# Minibinder designs against a Pseudomonas type III secretion effector

The target is a type III secretion effector protein from Pseudomonas.

Target sequence: MARSIWGDLPPVTVAAPPARVSVKKAAEQVGQVLQEVGENALALNSLAMEKRKMKPLFKGFNPEQITPKDLNRAGMILYKFGMIDNHTAELMSRAGDEFDSKGKLVDPNKEINAMEFFANRIIDMKEKALSGDPYAQILLPDYIKTLHVMQNLQAFAESGDSDDMRKIKDMESKGLVKRTPNAQA

Starting binder: MTEAEARRLRLKQRLKKFFEFIEKQEARGLGDDSPEFIADQEKFLDRMQEVNDQYPNPEDSADVDLFDFMQ

Computed backbone of the complex, before any changes:
């Protein structure tokens, strides 16, 4: 039997609301999940990203309107440079391999709301974990972390230079230091 | 095109071109933590931002050579 990378885990099913759930109710569910899981600024190494001059790369990044393919690319870049862990990168890549509420494969080139996508996965994983599904118990913390990464990327894409970055740029303009992106790792 | 469509296309182009940059540097034997890679990365990202600022319609910049600083 040929061994698959994904052969040991069940396919992730979408625990989406019924097809007739209003846009308002869906937004309320996402808001409830976001409030419940809170924020975690440490989920993304944003200072290291800024020191590597990645802010222009992510300009206009909007996790509420992104293709699964671009989400995968973002995750691969972030993982390569050590900005996120491998589990987060894997969940960002798997968005294109999952099914919608109607059982259809998610189109990797069609835009999704990734905030809603991961919030719905958190809801599904919480329900399955309560009923004793051991894979849901393992996956839930990683989905929460991935949602935190989405929040932090959105904030990073919208922010200007940090105070630390402005000090570094000032010192570089005077010839006092060269920027060293991995100095804090 | 709409501003949302332009933003999305620019992001797609930036991510694709950055992967191309990484591949070119690796073909030159440069590790991503080497001083040469880091310096070239900063030049590439500055160049990319400059082009994005200069061309409001991302289709007008699709063929701009972002790698000419490496020659």

Every structure and outcome here reflects a computed view of the interface, not a laboratory measurement.

## The binder's loop and the start of helix 2

Design 1. What does Asp32→Ile, in the binder's loop, do to the starting design?

Result: Predicted affinity rises, and this becomes the working design. Both residues lie against target Lys80 and Phe81 and make a backbone hydrogen bond to target Arg52. Isoleucine probably suits the aromatic ring and the lysine's hydrocarbon stem better than a carboxylate does. Binder Asp33 also gains a salt bridge to Arg52.

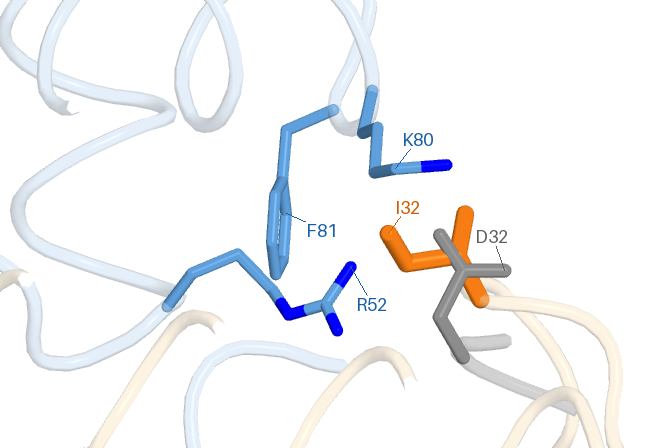
Asp32→Ile, with the old side chain gray, the new one orange, and target Arg52, Lys80 and Phe81 blue. Here and below, any dashes link polar atoms that lie close in one sampled model; the text follows the consensus of the predictions, so the two can differ.

Design 2. What follows from Phe37→Arg in helix 2?

Result: Predicted affinity falls, so Phe37 stays. Its ring rests against target Phe81, whereas arginine finds no lasting partner and the binder shifts. The aromatic pairing likely helps seat this helix.

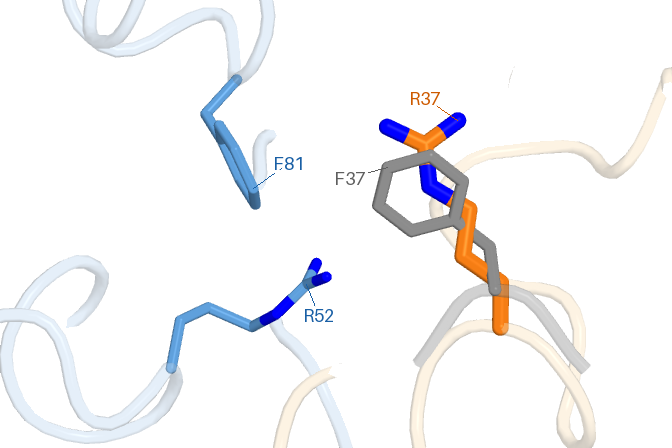
Phe37→Arg, with target Arg52 and Phe81.

## Along helix 1

Design 3. How does Arg8→His compare with the working design?

Result: Predicted affinity holds steady, and the edit is not kept. A salt bridge to target Glu111 gives way to a contact with target Thr67, suggesting that the bridge is replaceable.

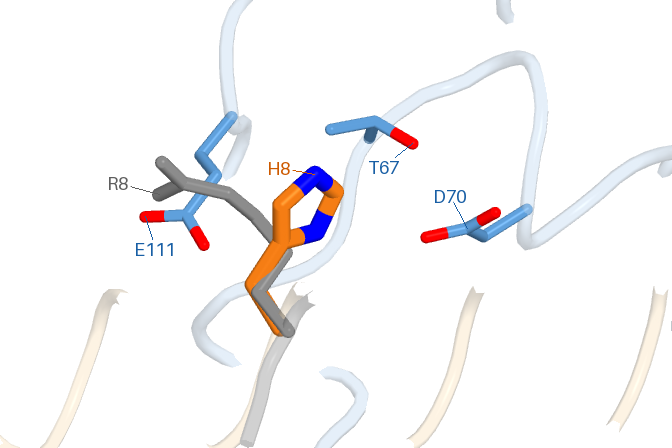
Arg8→His, with target Thr67, Asp70 and Glu111.

Design 4. Does Leu15→Met make a difference?

Result: Predicted affinity is about the same, so leucine remains. Methionine still touches target Leu57 and Arg73, and trades Asp70 for Phe58. Either hydrophobic side chain seems to fill this site.

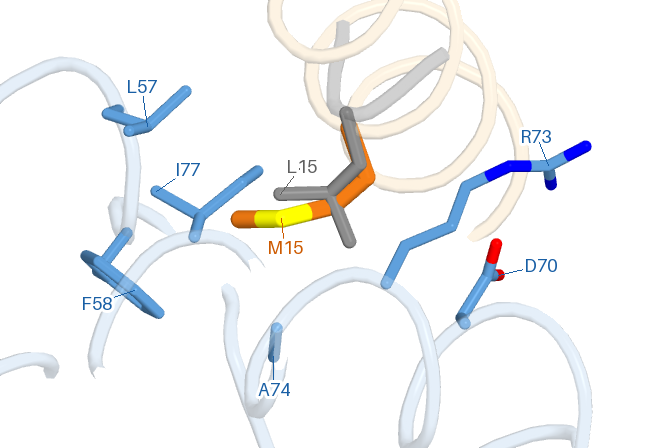
Leu15→Met among target Leu57, Phe58, Asp70 and Arg73.

Design 5. What happens with Arg8→Lys + Arg14→Glu?

Result: Predicted affinity falls sharply, and both edits are dropped. The binder can no longer be placed reliably, so its new contacts are unknown. In the working design, Arg8 pairs with target Glu111, while Arg14 hydrogen-bonds to the backbone of target Pro56, Leu57 and Lys59. Glutamate cannot donate such bonds and would bring negative charge toward carbonyl oxygens. That makes it the likelier cause, though neither edit is tested alone.

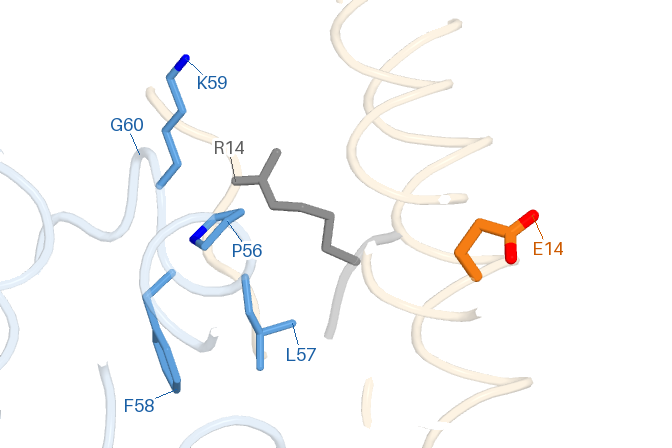
Arg14→Glu laid onto the earlier design's pose, beside target Pro56 through Gly60.

Design 6. What happens with Lys12→Ser + Arg14→Asn?

Result: Predicted affinity rises, and both edits enter the working design. Where binder Lys12 simply leans on target Asp70, serine forms a hydrogen bond. Asn14 makes fewer backbone bonds than arginine, but keeps the one to target Pro56 and still touches Leu57. Nearby, binder Leu11 gains target Phe58 and Ile66, and binder Arg10 reaches target Lys59. Shorter neutral donors may let the helix settle more snugly, but the credit belongs to the pair.

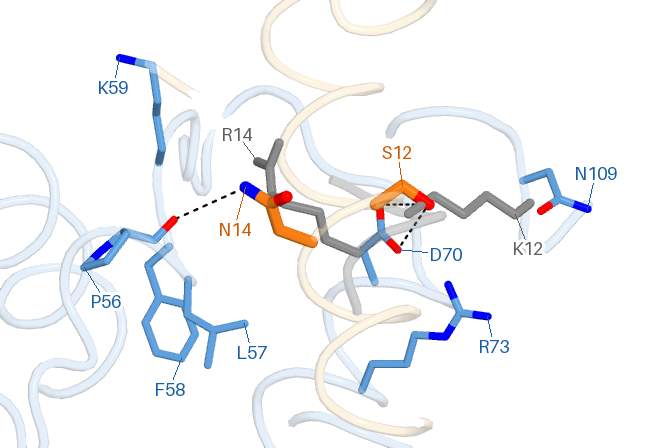
Lys12→Ser + Arg14→Asn, with target Pro56, Leu57, Lys59 and Asp70.

## Helix 2 and the target's Arg52 and Lys53

Design 7. What is the effect of Gln41→Glu?

Result: There is little change in predicted affinity, and glutamine stays. Its hydrogen bonds to the backbone and side chain of target Arg52 are replaced by a salt bridge, apparently an even exchange.

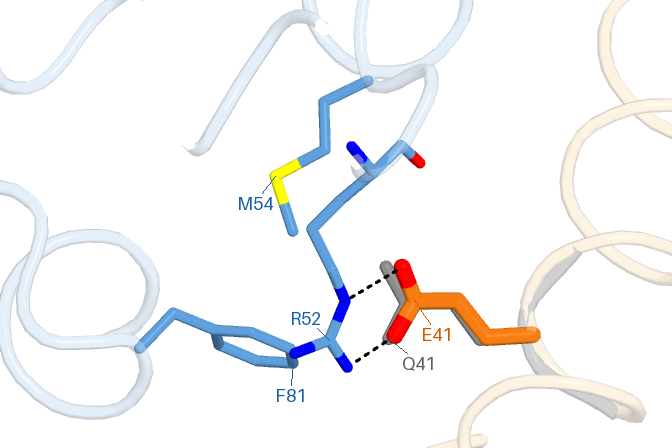
Gln41→Glu, with target Arg52, Met54 and Phe81.

Design 8. How does Lys43→Ala fare?

Result: Predicted affinity stays level, and the edit is set aside. Neither residue is in steady contact with the target, which probably explains the indifference.

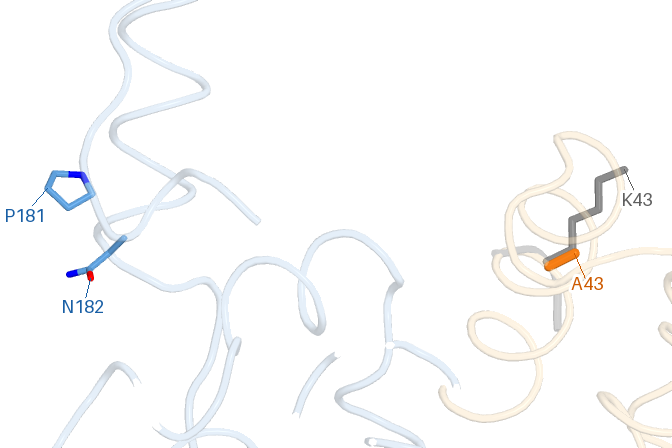
Lys43→Ala, with target Pro181 and Asn182.

Design 9. What comes of Ala4→Asp + Ile38→Glu, one edit in each helix?

Result: The pair leaves predicted affinity much as it is and is not adopted. Binder position 4 only grazes target Gln65 either way. Glu38 lies along target Arg52, as isoleucine does, and also reaches target Pro181.

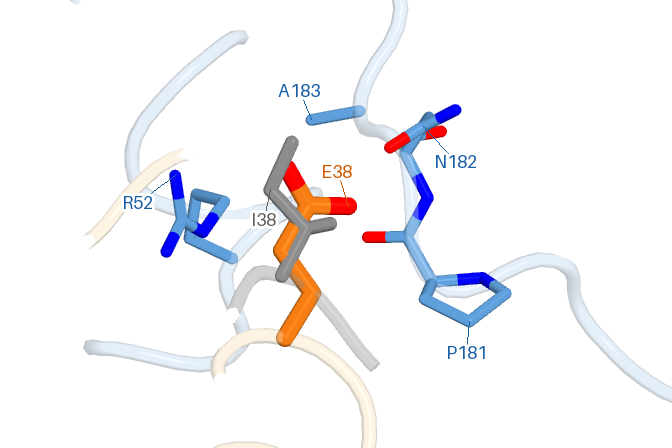
Ile38→Glu, with target Arg52 and Pro181.

Design 10. And Ile38→Glu alone?

Result: Predicted affinity is again essentially unchanged, so Ile38 remains. Glutamate keeps the contact with target Arg52 but forms no salt bridge to it. One appears between binder Glu42 and target Lys53, without evident benefit.

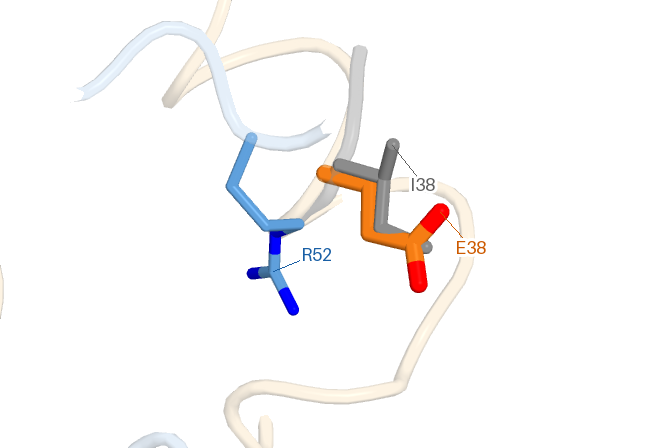
Ile38→Glu beside target Arg52.

Design 11. What does Glu42→Trp + Lys43→Trp do?

Result: Predicted affinity holds, and neither edit is kept. Trp42 retains the contact with target Lys53, adds Ile168 and hydrogen-bonds to the backbone of Lys51. Binder position 43, previously free, now meets target Arg179. The contacts do not explain why the added surface brings no gain.

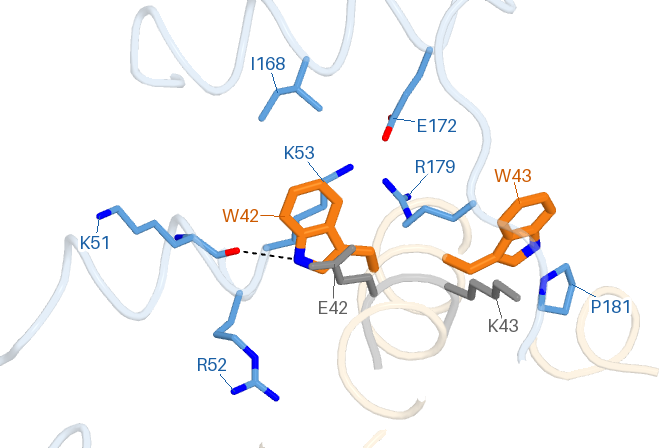
Glu42→Trp + Lys43→Trp, with target Lys51, Lys53, Ile168 and Arg179.

## The face and flanks of both helices

Design 12. How does Leu11→Val in helix 1 compare?

Result: The two have similar predicted affinity, and leucine stays. The shorter valine loses target Ile66 but keeps Phe58 and Phe61. Binder Leu15 gains target Ala74 and binder Ile22 gains target Ile77, which may compensate.

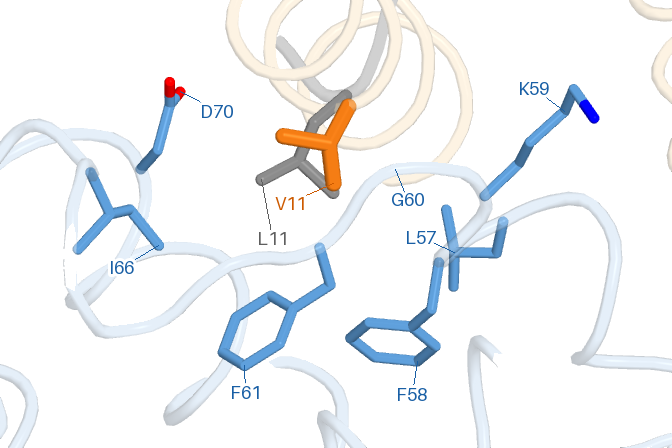
Leu11→Val, with target Phe58, Phe61 and Ile66.

Design 13. What does the charge reversal Lys16→Asp do in helix 1?

Result: Predicted affinity hardly moves, and the edit is left out. Lysine only brushes target Arg73, while aspartate forms a salt bridge with it. The cost of stripping water from the charges, or the lost contact between binder Leu45 and target Lys53, may offset the attraction.

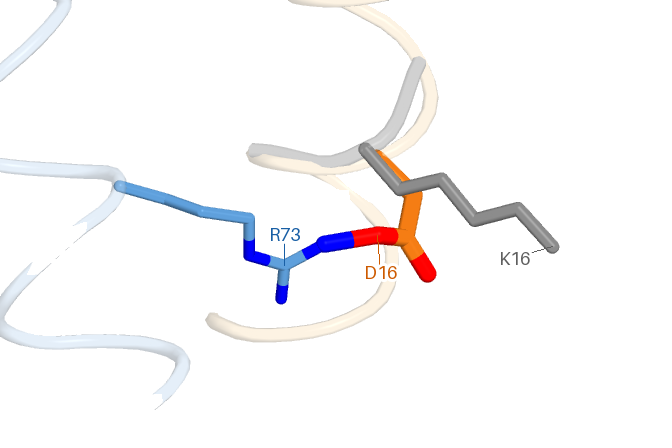
Lys16→Asp beside target Arg73.

Design 14. What about Pro35→Glu + Asp46→Glu in helix 2?

Result: With predicted affinity level, the working design stands. Binder position 35 has no steady partner before or after. Glu46 loses aspartate's salt bridge to target Lys53, which therefore seems dispensable.

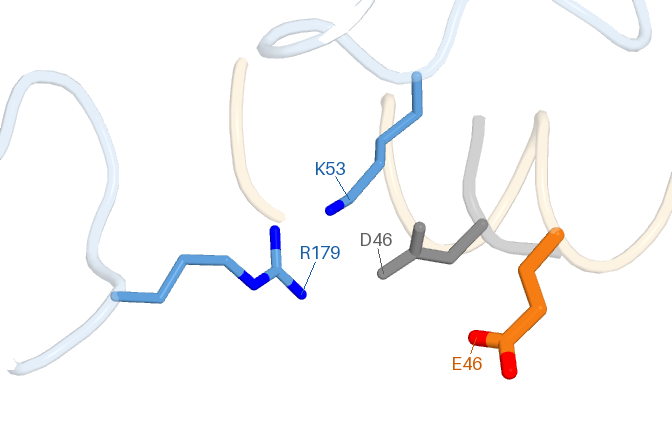
Asp46→Glu, with target Lys53 and Arg179.

Design 15. How does helix 1 respond to Arg10→Trp?

Result: Predicted affinity is about the same, and arginine is retained. Both side chains rest on target Lys59. Binder Leu11 gains a backbone hydrogen bond to that residue, while binder Leu45 and Met48 lose target Lys53 and Leu57 respectively, perhaps balancing it.

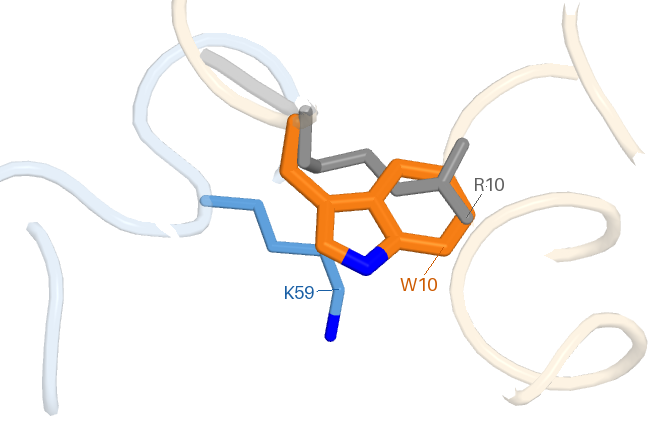
Arg10→Trp beside target Lys59.

Design 16. What follows from Phe19→Glu + Asp46→Glu, in helices 1 and 2?

Result: No clear change in predicted affinity follows, and the pair is not kept. Binder Phe19 spans target Trp6, Arg73, Met76 and Ile77. Glutamate keeps only Arg73, now with a salt bridge, and Glu46 again lacks the bridge to target Lys53. The new charge pair may make up for the lost nonpolar surface.

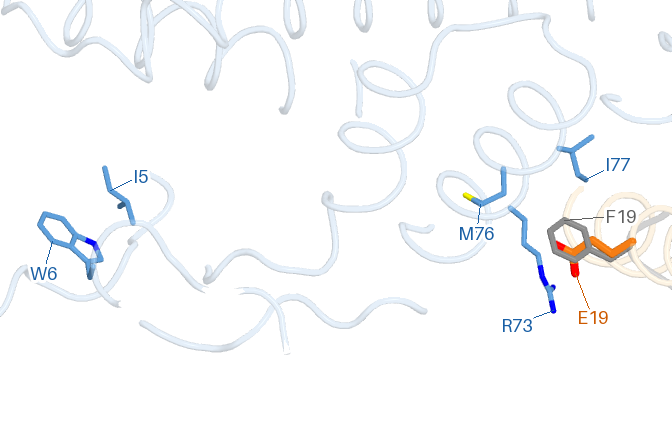
Phe19→Glu, with target Trp6, Arg73, Met76 and Ile77.

Design 17. What is the effect of Ile22→Trp + Lys43→Trp, in helices 1 and 2?

Result: Predicted affinity remains level, and neither edit is adopted. Trp22 keeps target Lys80 and Phe81 and adds Ile77, while Trp43 finds no lasting contact. Binder Glu26 and Ile32 both lose hold of Lys80, so the larger ring may displace as much as it adds.

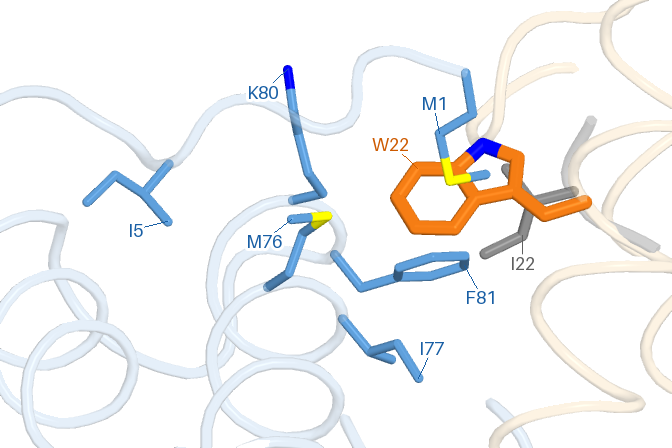
Ile22→Trp, with target Ile77, Lys80 and Phe81.

## The whole interface

The best overall is design 6, which carries Lys12→Ser + Arg14→Asn + Asp32→Ile. Its interface is confidently modelled, and its predicted affinity is far above that of the start.

Final binder: MTEAEARRLRLSQNLKKFFEFIEKQEARGLGIDSPEFIADQEKFLDRMQEVNDQYPNPEDSADVDLFDFMQ

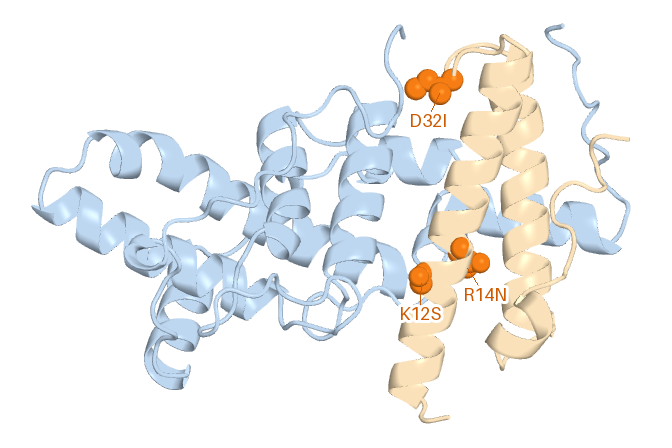
The final complex, with the target pale blue, the binder pale orange, and side chains that differ from the start as orange spheres.

The predictions favor nonpolar cover around target Phe81, with isoleucine at binder position 32 and phenylalanine at 37, alongside binder Phe18 (never varied) and Ile22. Hydrophobic residues at binder positions 11 and 15 extend this face over target Leu57, Phe58 and Phe61, with some freedom in shape. The predictions also favor short, neutral hydrogen-bond donors at binder positions 12 and 14, tested together: serine toward target Asp70 and asparagine toward the backbone of target Pro56.

They argue against aspartate at binder position 32, arginine at 37 and, less certainly, glutamate at 14. Extra salt bridges to the target's basic residues and added tryptophans are tolerated, but on their own they bring no predicted gain in affinity.